The target is the restriction endonuclease type II DpnII-like domain-containing protein.

Target sequence: MSSVNEKQKVIAIETNFYRGTGSKPQEIVNSYIQRQNELKRCNIDFIWITDGFGWKKQKNQMNFAFERLDYILNISFIKRGLLEDIILSIFY

Starting binder, a nanobody, with residues numbered straight along the chain: QVQLQESGGGLVQAGGSLRLSCAASGRTSIIMATGWFRQAPGKEREFVAAIDWFGDYTKYVDSVKGRFTISRDNSKNTVYLEMNSLKPEDTAVYYCGASLFFGARIIYPSAYAYWGQGTQVTVSS

The two are predicted to dock like this:
Amino acid sequence: MSSVNEKQKVIAIETNFYRGTGSKPQEIVNSYIQRQNELKRCNIDFIWITDGFGWKKQKNQMNFAFERLDYILNISFIKRGLLEDIILSIFY
Amino acid sequence: QVQLQESGGGLVQAGGSLRLSCAASGRTSIIMATGWFRQAPGKEREFVAAIDWFGDYTKYVDSVKGRFTISRDNSKNTVYLEMNSLKPEDTAVYYCGASLFFGARIIYPSAYAYWGQGTQVTVSS
């Protein structure tokens, strides 16, 4: 399976859909930043997949996320079957 | 299978303006972000500006804020860099790159899987 020089890449993926149901956008972004930091200590990369619709109304919070979260994907790209291509491009 | 072609470079006097274009062709449906970088002789490629595929979010290096504007034309698979109030230190070969993601790492060249051939911008004093 693996050799001394071979590395397996572990990636944590978080998805969500926002419906405007009372969650505070900044708290959500802060939780993902904290999650990314925890995973980095374990050498695990973090990908956030989001629907984008709920975040346009909160542009300052989304800009804050873009400055701090390494990898942000739009759900529409995943619906087109592109997730494997994207992961390979980023990490391999 | 993404091809990028820059255009719009040239010679311009200080204080002048240029508009660069980055036309994408091929499998353009995988592009999540387009970025502009520039490289002066003997230097590393430097981040200039980036825009997400939907045109909702932009980022600029501090030295160009207020002078450069990145934009996109949804119907033409083309991203533009409008450069105003040009200075001699803006002289460089300008490259566009395409990335399959957006996020904090789009300021690094390593985030970009595809690159154009570059267009020369020369600003005379």

The structures here are computed, and so is every change in binding; nothing is measured.

The first step puts leucine in place of Gly103, in the binder's third loop. The swap is predicted to be severely damaging, so the starting design remains the baseline. Gly103 only grazes the target, lightly touching Phe66, Leu69, Asp70 and Ile72. With leucine there, the model no longer settles on a reliable placement for the binder. Glycine has no side chain, so the likely problem is bulk: leucine probably asks for room that this close-packed spot lacks.

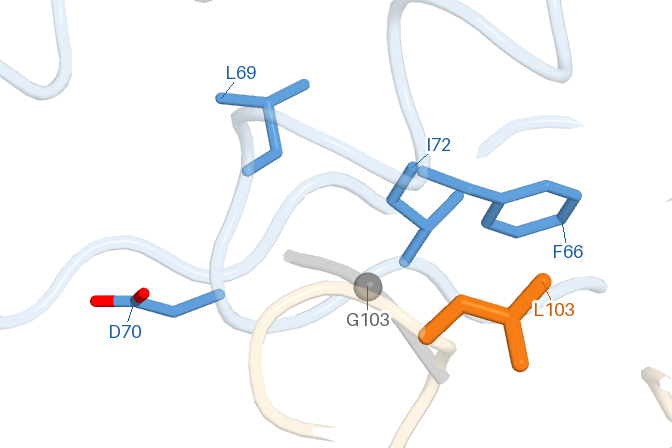
Leucine in place of Gly103, with the old side chain in gray, the new one in orange and the target's Phe66, Leu69, Asp70 and Ile72 in blue. Dashes in these pictures mark polar contacts in a single prediction; a bond that most other predictions lack is treated as absent in the text.

Next comes valine in place of Arg27, in the first loop. This swap is predicted to be tolerated, with binding about level, and the baseline stays as it was. Arg27 forms a salt bridge with the target's Asp85; Val27 loses it and only brushes Arg80. Elsewhere, the binder's Asp56 gains a salt bridge with the target's Lys59 and Phe102 gains packing on Trp55, while Phe54 loses its packing on Asn74. The lost charge pair seems to be worth little overall, perhaps because the gains offset it.

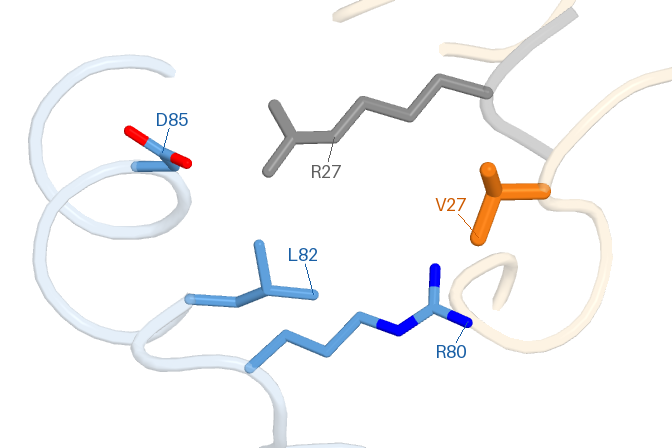
Valine in place of Arg27, with the target's Arg80, Leu82 and Asp85 drawn.

The third step makes two swaps at once: tryptophan in place of Tyr57, in the second loop, and aspartate in place of Ala104, in the third. Together they are predicted to bind far more weakly, and the baseline is unchanged. In it, Tyr57 packs on the target's Lys59, Met62, Asn63 and Phe66. Ala104 packs on Arg68, and its backbone hydrogen-bonds with the backbone of Phe66 and Leu69. With both swaps in place, neither residue has a dependable position. Tryptophan is larger than tyrosine and aspartate adds a charge, but this pair cannot show which change does the harm.

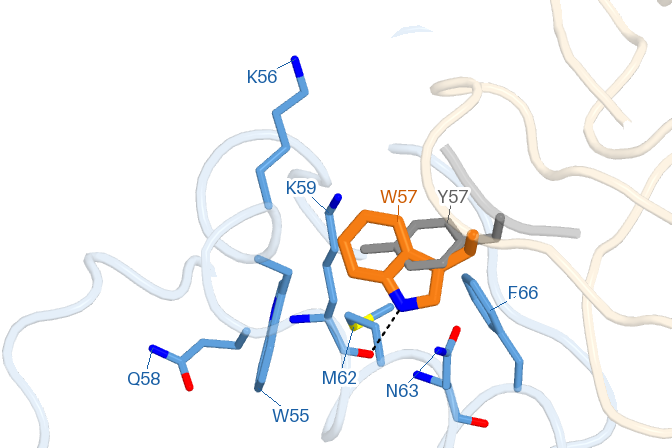
Tryptophan in place of Tyr57, with the target's Trp55, Lys56, Gln58, Lys59, Met62, Asn63 and Phe66 drawn.

Tyr57 changes again, this time alone, to phenylalanine. The variant scores about level with the baseline, which is kept. Phe57 holds all of the tyrosine's packing, on the target's Lys59, Met62, Asn63 and Phe66, and adds Trp55. Phenylalanine is tyrosine without the hydroxyl, so in this design the aromatic ring appears to do most of the work.

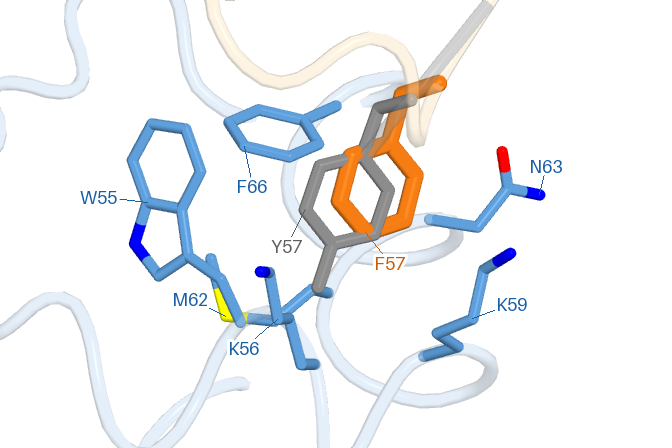
Phenylalanine in place of Tyr57, with the target's Trp55, Lys56, Lys59, Met62, Asn63 and Phe66 drawn.

The next step pairs glutamine in place of Met32, in the first loop, with glutamine in place of Phe102, in the third. Affinity is expected to stay about the same, and the baseline stands. Met32 packs on the target's Asn74 and Phe77; Gln32 keeps the contact with Phe77 and makes a side-chain hydrogen bond to the backbone of Asn74. At 102, glutamine still packs on Phe66 and keeps the backbone-to-backbone hydrogen bond with Ile72. One plausible reading is that a new polar contact at 32 offsets the loss of a greasy aromatic ring at 102, though the pair does not separate the two effects.

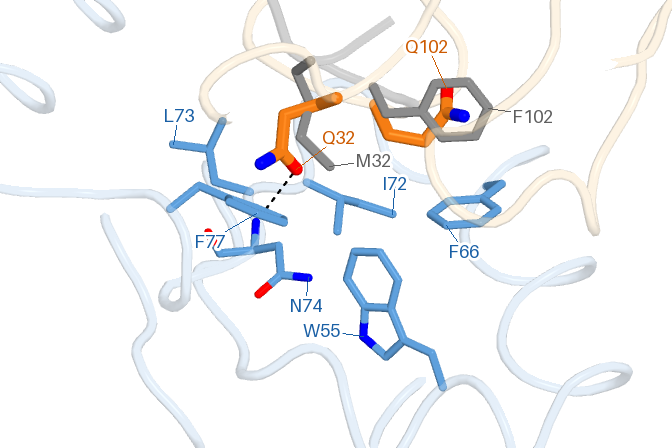
Glutamine in place of both Met32 and Phe102, with the target's Trp55, Phe66, Ile72, Leu73, Asn74 and Phe77 drawn.

Histidine now replaces Gly103, together with aspartate in place of Ala104. This combination is predicted to diminish binding greatly, so the baseline does not move. Gly103's light touches and Ala104's packing on the target's Arg68 both lose their reliable placement, as do Ala104's backbone hydrogen bonds with Phe66 and Leu69. Histidine, like leucine, adds bulk where glycine has none, which may be enough to explain the result; the share owed to Asp104 stays unknown.

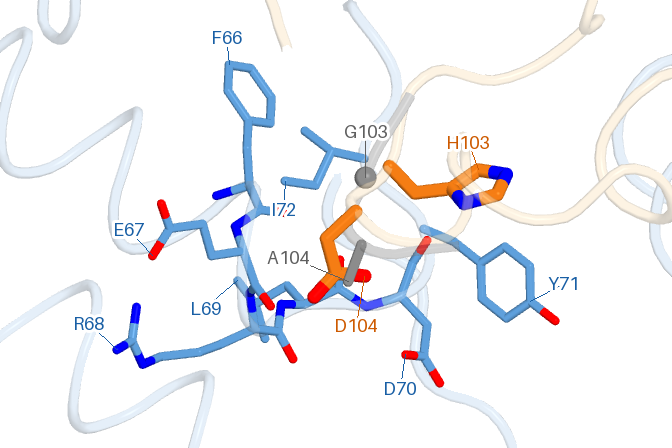
Histidine in place of Gly103 and aspartate in place of Ala104, laid onto the earlier design's pose, with the target's Phe66, Glu67, Arg68, Leu69, Asp70, Tyr71 and Ile72 drawn.

Arg105, also in the third loop, is the next position, with tryptophan in its place. The variant scores far below the baseline, which is retained. Arg105 packs on the target's Asp70 and Tyr71, whereas Trp105 has no trustworthy position in the model. Arginine's positive charge suits a neighbor like Asp70, and tryptophan cannot supply it, which may be part of the cost.

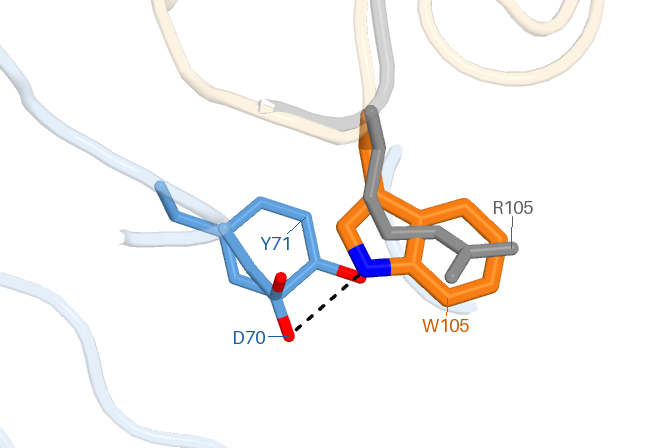
Tryptophan in place of Arg105, with the target's Asp70 and Tyr71 drawn.

Glutamine in place of Met32 returns, this time with leucine in place of Phe102. The pair is predicted to bind more tightly, by a clear margin, and becomes the new baseline. Gln32 packs on the target's Leu73 and Asn74 and hydrogen-bonds to the backbone of Asn74. Leu102 packs on Trp55, Phe66 and Ile72 and keeps the backbone pairing with Ile72. In the second loop, the binder's Tyr57 and Lys59 gain a hydrogen bond and a salt bridge with Glu67, while Tyr57 gives up its packing on the target's Lys59 and Met62. The earlier pair also had Gln32, so the difference between the two lies at 102, where greasy leucine probably suits these mostly nonpolar neighbors better than polar glutamine.

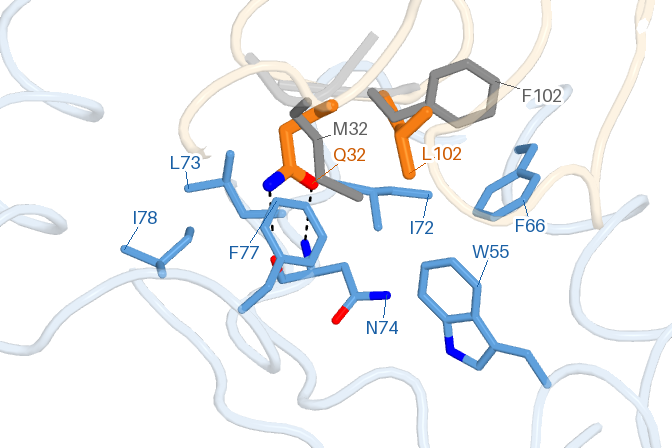
Glutamine in place of Met32 and leucine in place of Phe102, with the target's Trp55, Phe66, Ile72, Leu73, Asn74, Phe77 and Ile78 drawn.

On this new baseline, tyrosine takes the place of Arg105. It is predicted to be highly damaging, and the baseline holds. As before, the arginine packs on the target's Asp70 and Tyr71, and its replacement finds no settled pose. Tyrosine has a polar hydroxyl that tryptophan lacks, yet it fares no better. What both lack is arginine's positive charge, so that charge is a reasonable suspect.

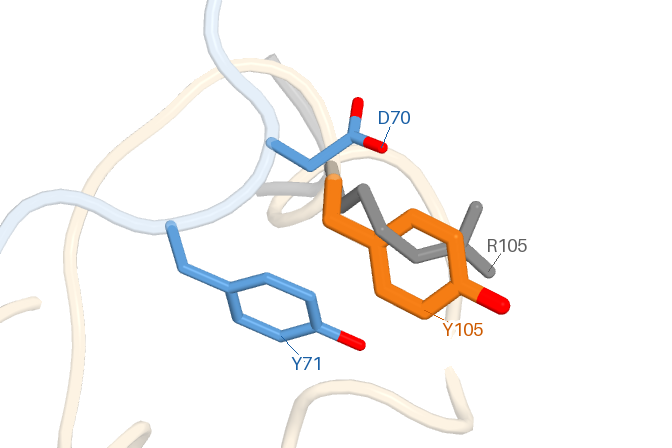
Tyrosine in place of Arg105, with the target's Asp70 and Tyr71 drawn.

Gly103 comes up again, with alanine, the smallest possible step up in side-chain size. Binding is predicted to fall sharply, and the baseline is kept. Glycine's light contacts with the target's Phe66, Leu69, Asp70 and Ile72 give way to an uncertain pose. If even one methyl group is too much, the spot appears to have almost no spare room, or to need glycine's unusual backbone freedom.

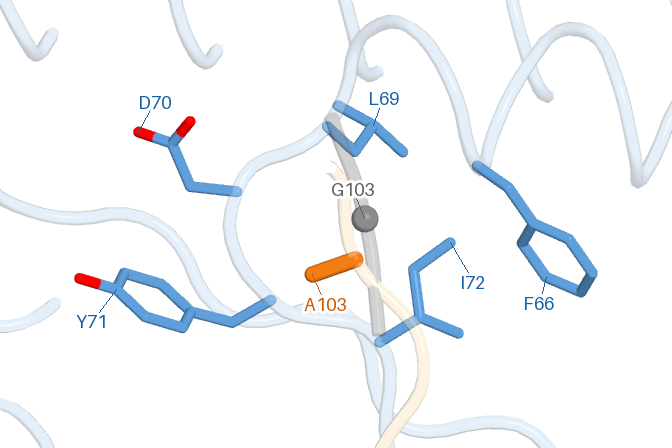
Alanine in place of Gly103, with the target's Phe66, Leu69, Asp70, Tyr71 and Ile72 drawn.

The following step places isoleucine where Asp52 sits, in the second loop. Predicted affinity is about unchanged, and the baseline stays. Asp52 does little more than graze the target's Trp55, while Ile52 packs on Phe66. At the same time, the binder's Asp56 loses both its packing on Lys56 and its salt bridge with it. A greasy contact gained and a charge pair lost may roughly cancel.

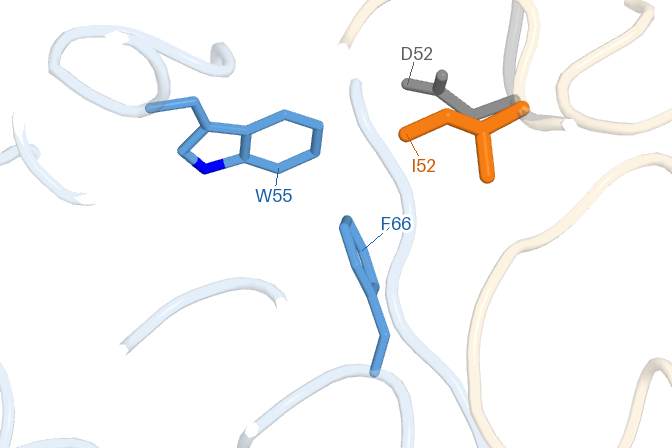
Isoleucine in place of Asp52, with the target's Trp55 and Phe66 drawn.

Arg27 is revisited, now with methionine in its place. This swap is predicted to be advantageous, and the variant becomes the baseline. In the previous baseline, Arg27 no longer has a steady contact with the target, so no salt bridge is given up. Met27 itself only skims Leu82. That faint nonpolar contact is hardly enough to account for the gain, and the contacts offer no fuller explanation.

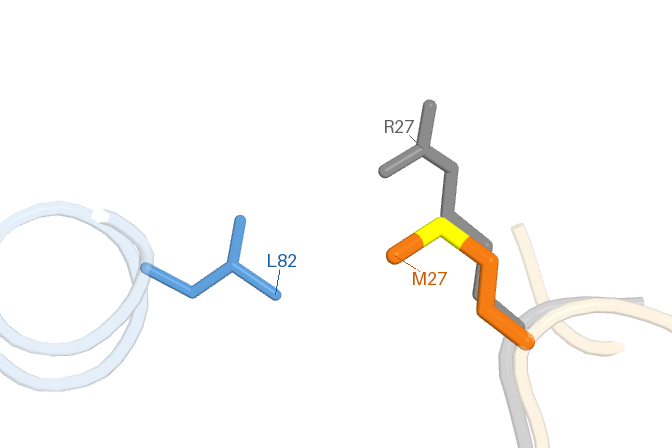
Methionine in place of Arg27, with the target's Leu82 drawn.

At 102, arginine now takes the place of the leucine carried in the baseline. The variant scores plainly below it, and Leu102 stays. Arg102 keeps its packing on the target's Phe66 and the backbone hydrogen bond with Ile72, but loses the side-chain packing on Trp55 and Ile72. Farther off, Ile30 loses Ile86 and Gln32 loses its packing on Asn74, while Phe101 gains Leu73. A charged side chain is probably a poor match for this largely nonpolar pocket.

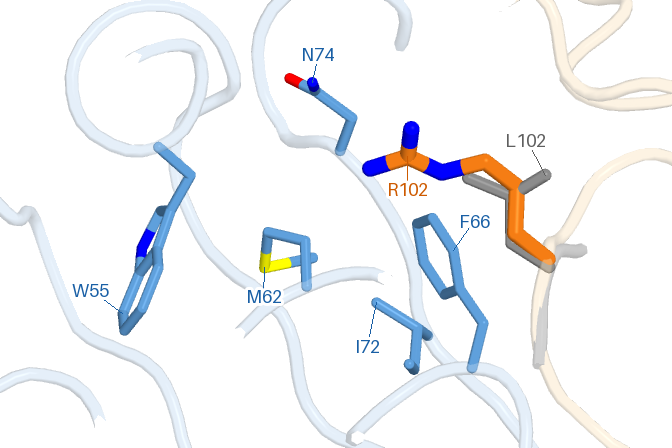
Arginine in place of Leu102, with the target's Trp55, Met62, Phe66, Ile72 and Asn74 drawn.

Two swaps come together next: leucine in place of Gln32 and arginine in place of Phe101. The pair is expected to reduce affinity drastically, and the baseline is unchanged. Gln32 packs on the target's Leu73 and Asn74 and hydrogen-bonds to the backbone of Asn74; Phe101 packs on Tyr71 and Ile90. Neither replacement has a reliable pose. Leucine cannot make the glutamine's side-chain hydrogen bond, and arginine puts a charge where an aromatic ring sat, but the blame cannot be divided between them.

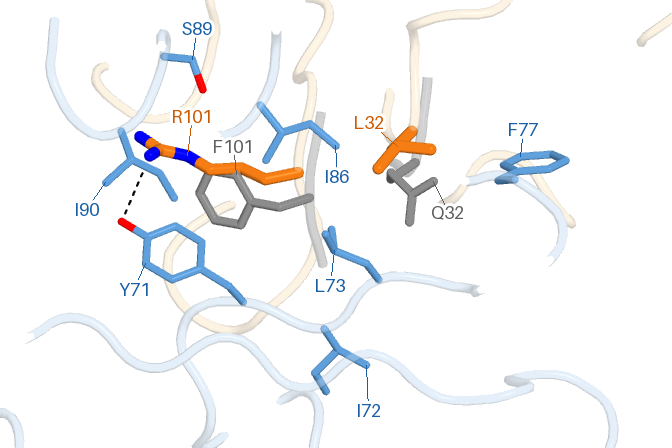
Leucine in place of Gln32 and arginine in place of Phe101, with the target's Tyr71, Ile72, Leu73, Phe77, Ile86, Ser89 and Ile90 drawn.

Trp53, in the second loop, is then exchanged for methionine. The swap is predicted to boost binding clearly, and it is carried forward as the new baseline. Trp53 packs on the target's Phe77, whereas Met53 packs on Asn74, and the neighboring Phe54 gains packing on Trp55. Methionine is smaller and more flexible than tryptophan, which may let the loop settle more closely.

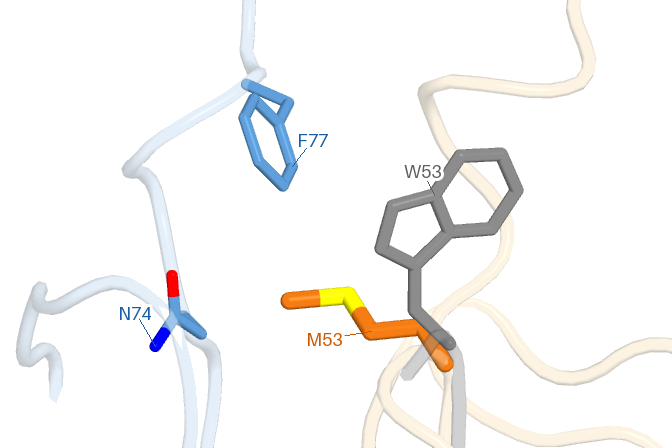
Methionine in place of Trp53, with the target's Asn74 and Phe77 drawn.

The next swap is glutamate in place of Gln32. It is predicted to weaken binding severely, and the baseline keeps its glutamine. Glu32 packs on the target's Phe77 but loses the packing on Leu73 and Asn74 and the hydrogen bond to the backbone of Asn74. Ile30 also loses Ile86, and Phe54 loses Trp55 and Asn74, though Phe101 gains Leu73. Glutamate is close to glutamine in size but carries a negative charge, so the charge is the likely culprit.

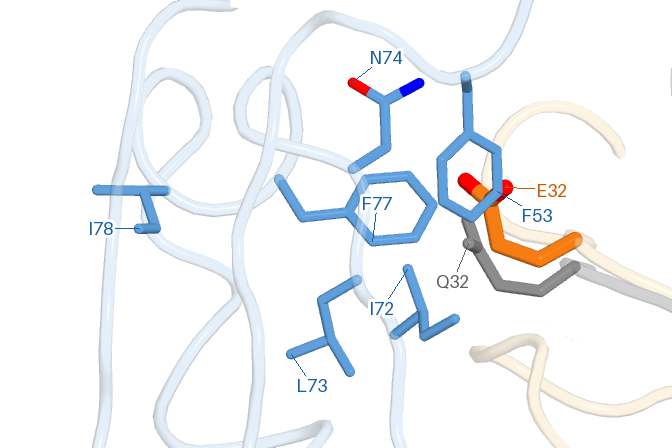
Glutamate in place of Gln32, with the target's Phe53, Ile72, Leu73, Asn74, Phe77 and Ile78 drawn.

The overall best is therefore the baseline with Met27, Gln32, Met53 and Leu102. It is predicted to bind far more tightly than the starting design, with moderate confidence in the modelled interface.

Final design: QVQLQESGGGLVQAGGSLRLSCAASGMTSIIQATGWFRQAPGKEREFVAAIDMFGDYTKYVDSVKGRFTISRDNSKNTVYLEMNSLKPEDTAVYYCGASLFLGARIIYPSAYAYWGQGTQVTVSS

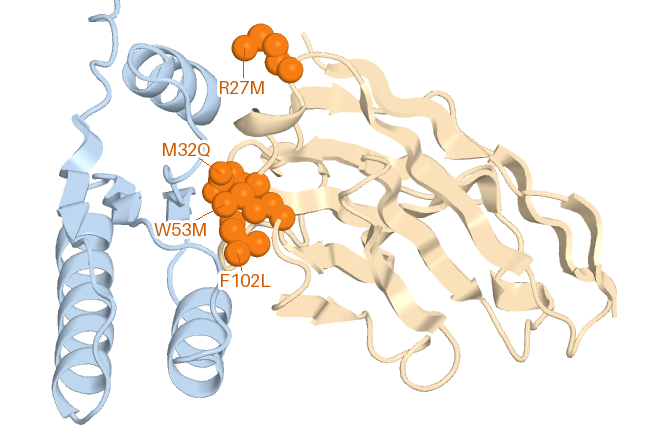
The whole final complex, with the target in pale blue, the binder in pale orange and the side chains that differ from the start shown as orange spheres.

What the predictions favor is a third loop that lies snugly along the target's Phe66 to Ile72 stretch, with the first two loops closing around it. Position 103 wants glycine: alanine and leucine each fail alone, and histidine fails alongside Asp104. Next to it, Ala104 is best kept, though aspartate there was only ever tried with a second swap. Position 105 wants arginine, beside the target's Asp70 and Tyr71, and not a large aromatic. Position 102 favors a greasy, uncharged side chain; leucine outdoes glutamine when Gln32 is present, and arginine is worse. Phe101, against Tyr71 and Ile90, looks worth keeping, but its only replacement came as part of a pair.

In the first loop, position 32 suits neutral, polar glutamine, which can reach the backbone of Asn74. Glutamate should be avoided there, and leucine remains doubtful. Position 27 does not need its positive charge: valine is tolerated and methionine is favored. In the second loop, methionine is preferred to tryptophan at 53, an aromatic ring serves well at 57, and 52 accepts either aspartate or isoleucine. The binder's Lys59, paired with Glu67 in the final model, looks useful but was never varied.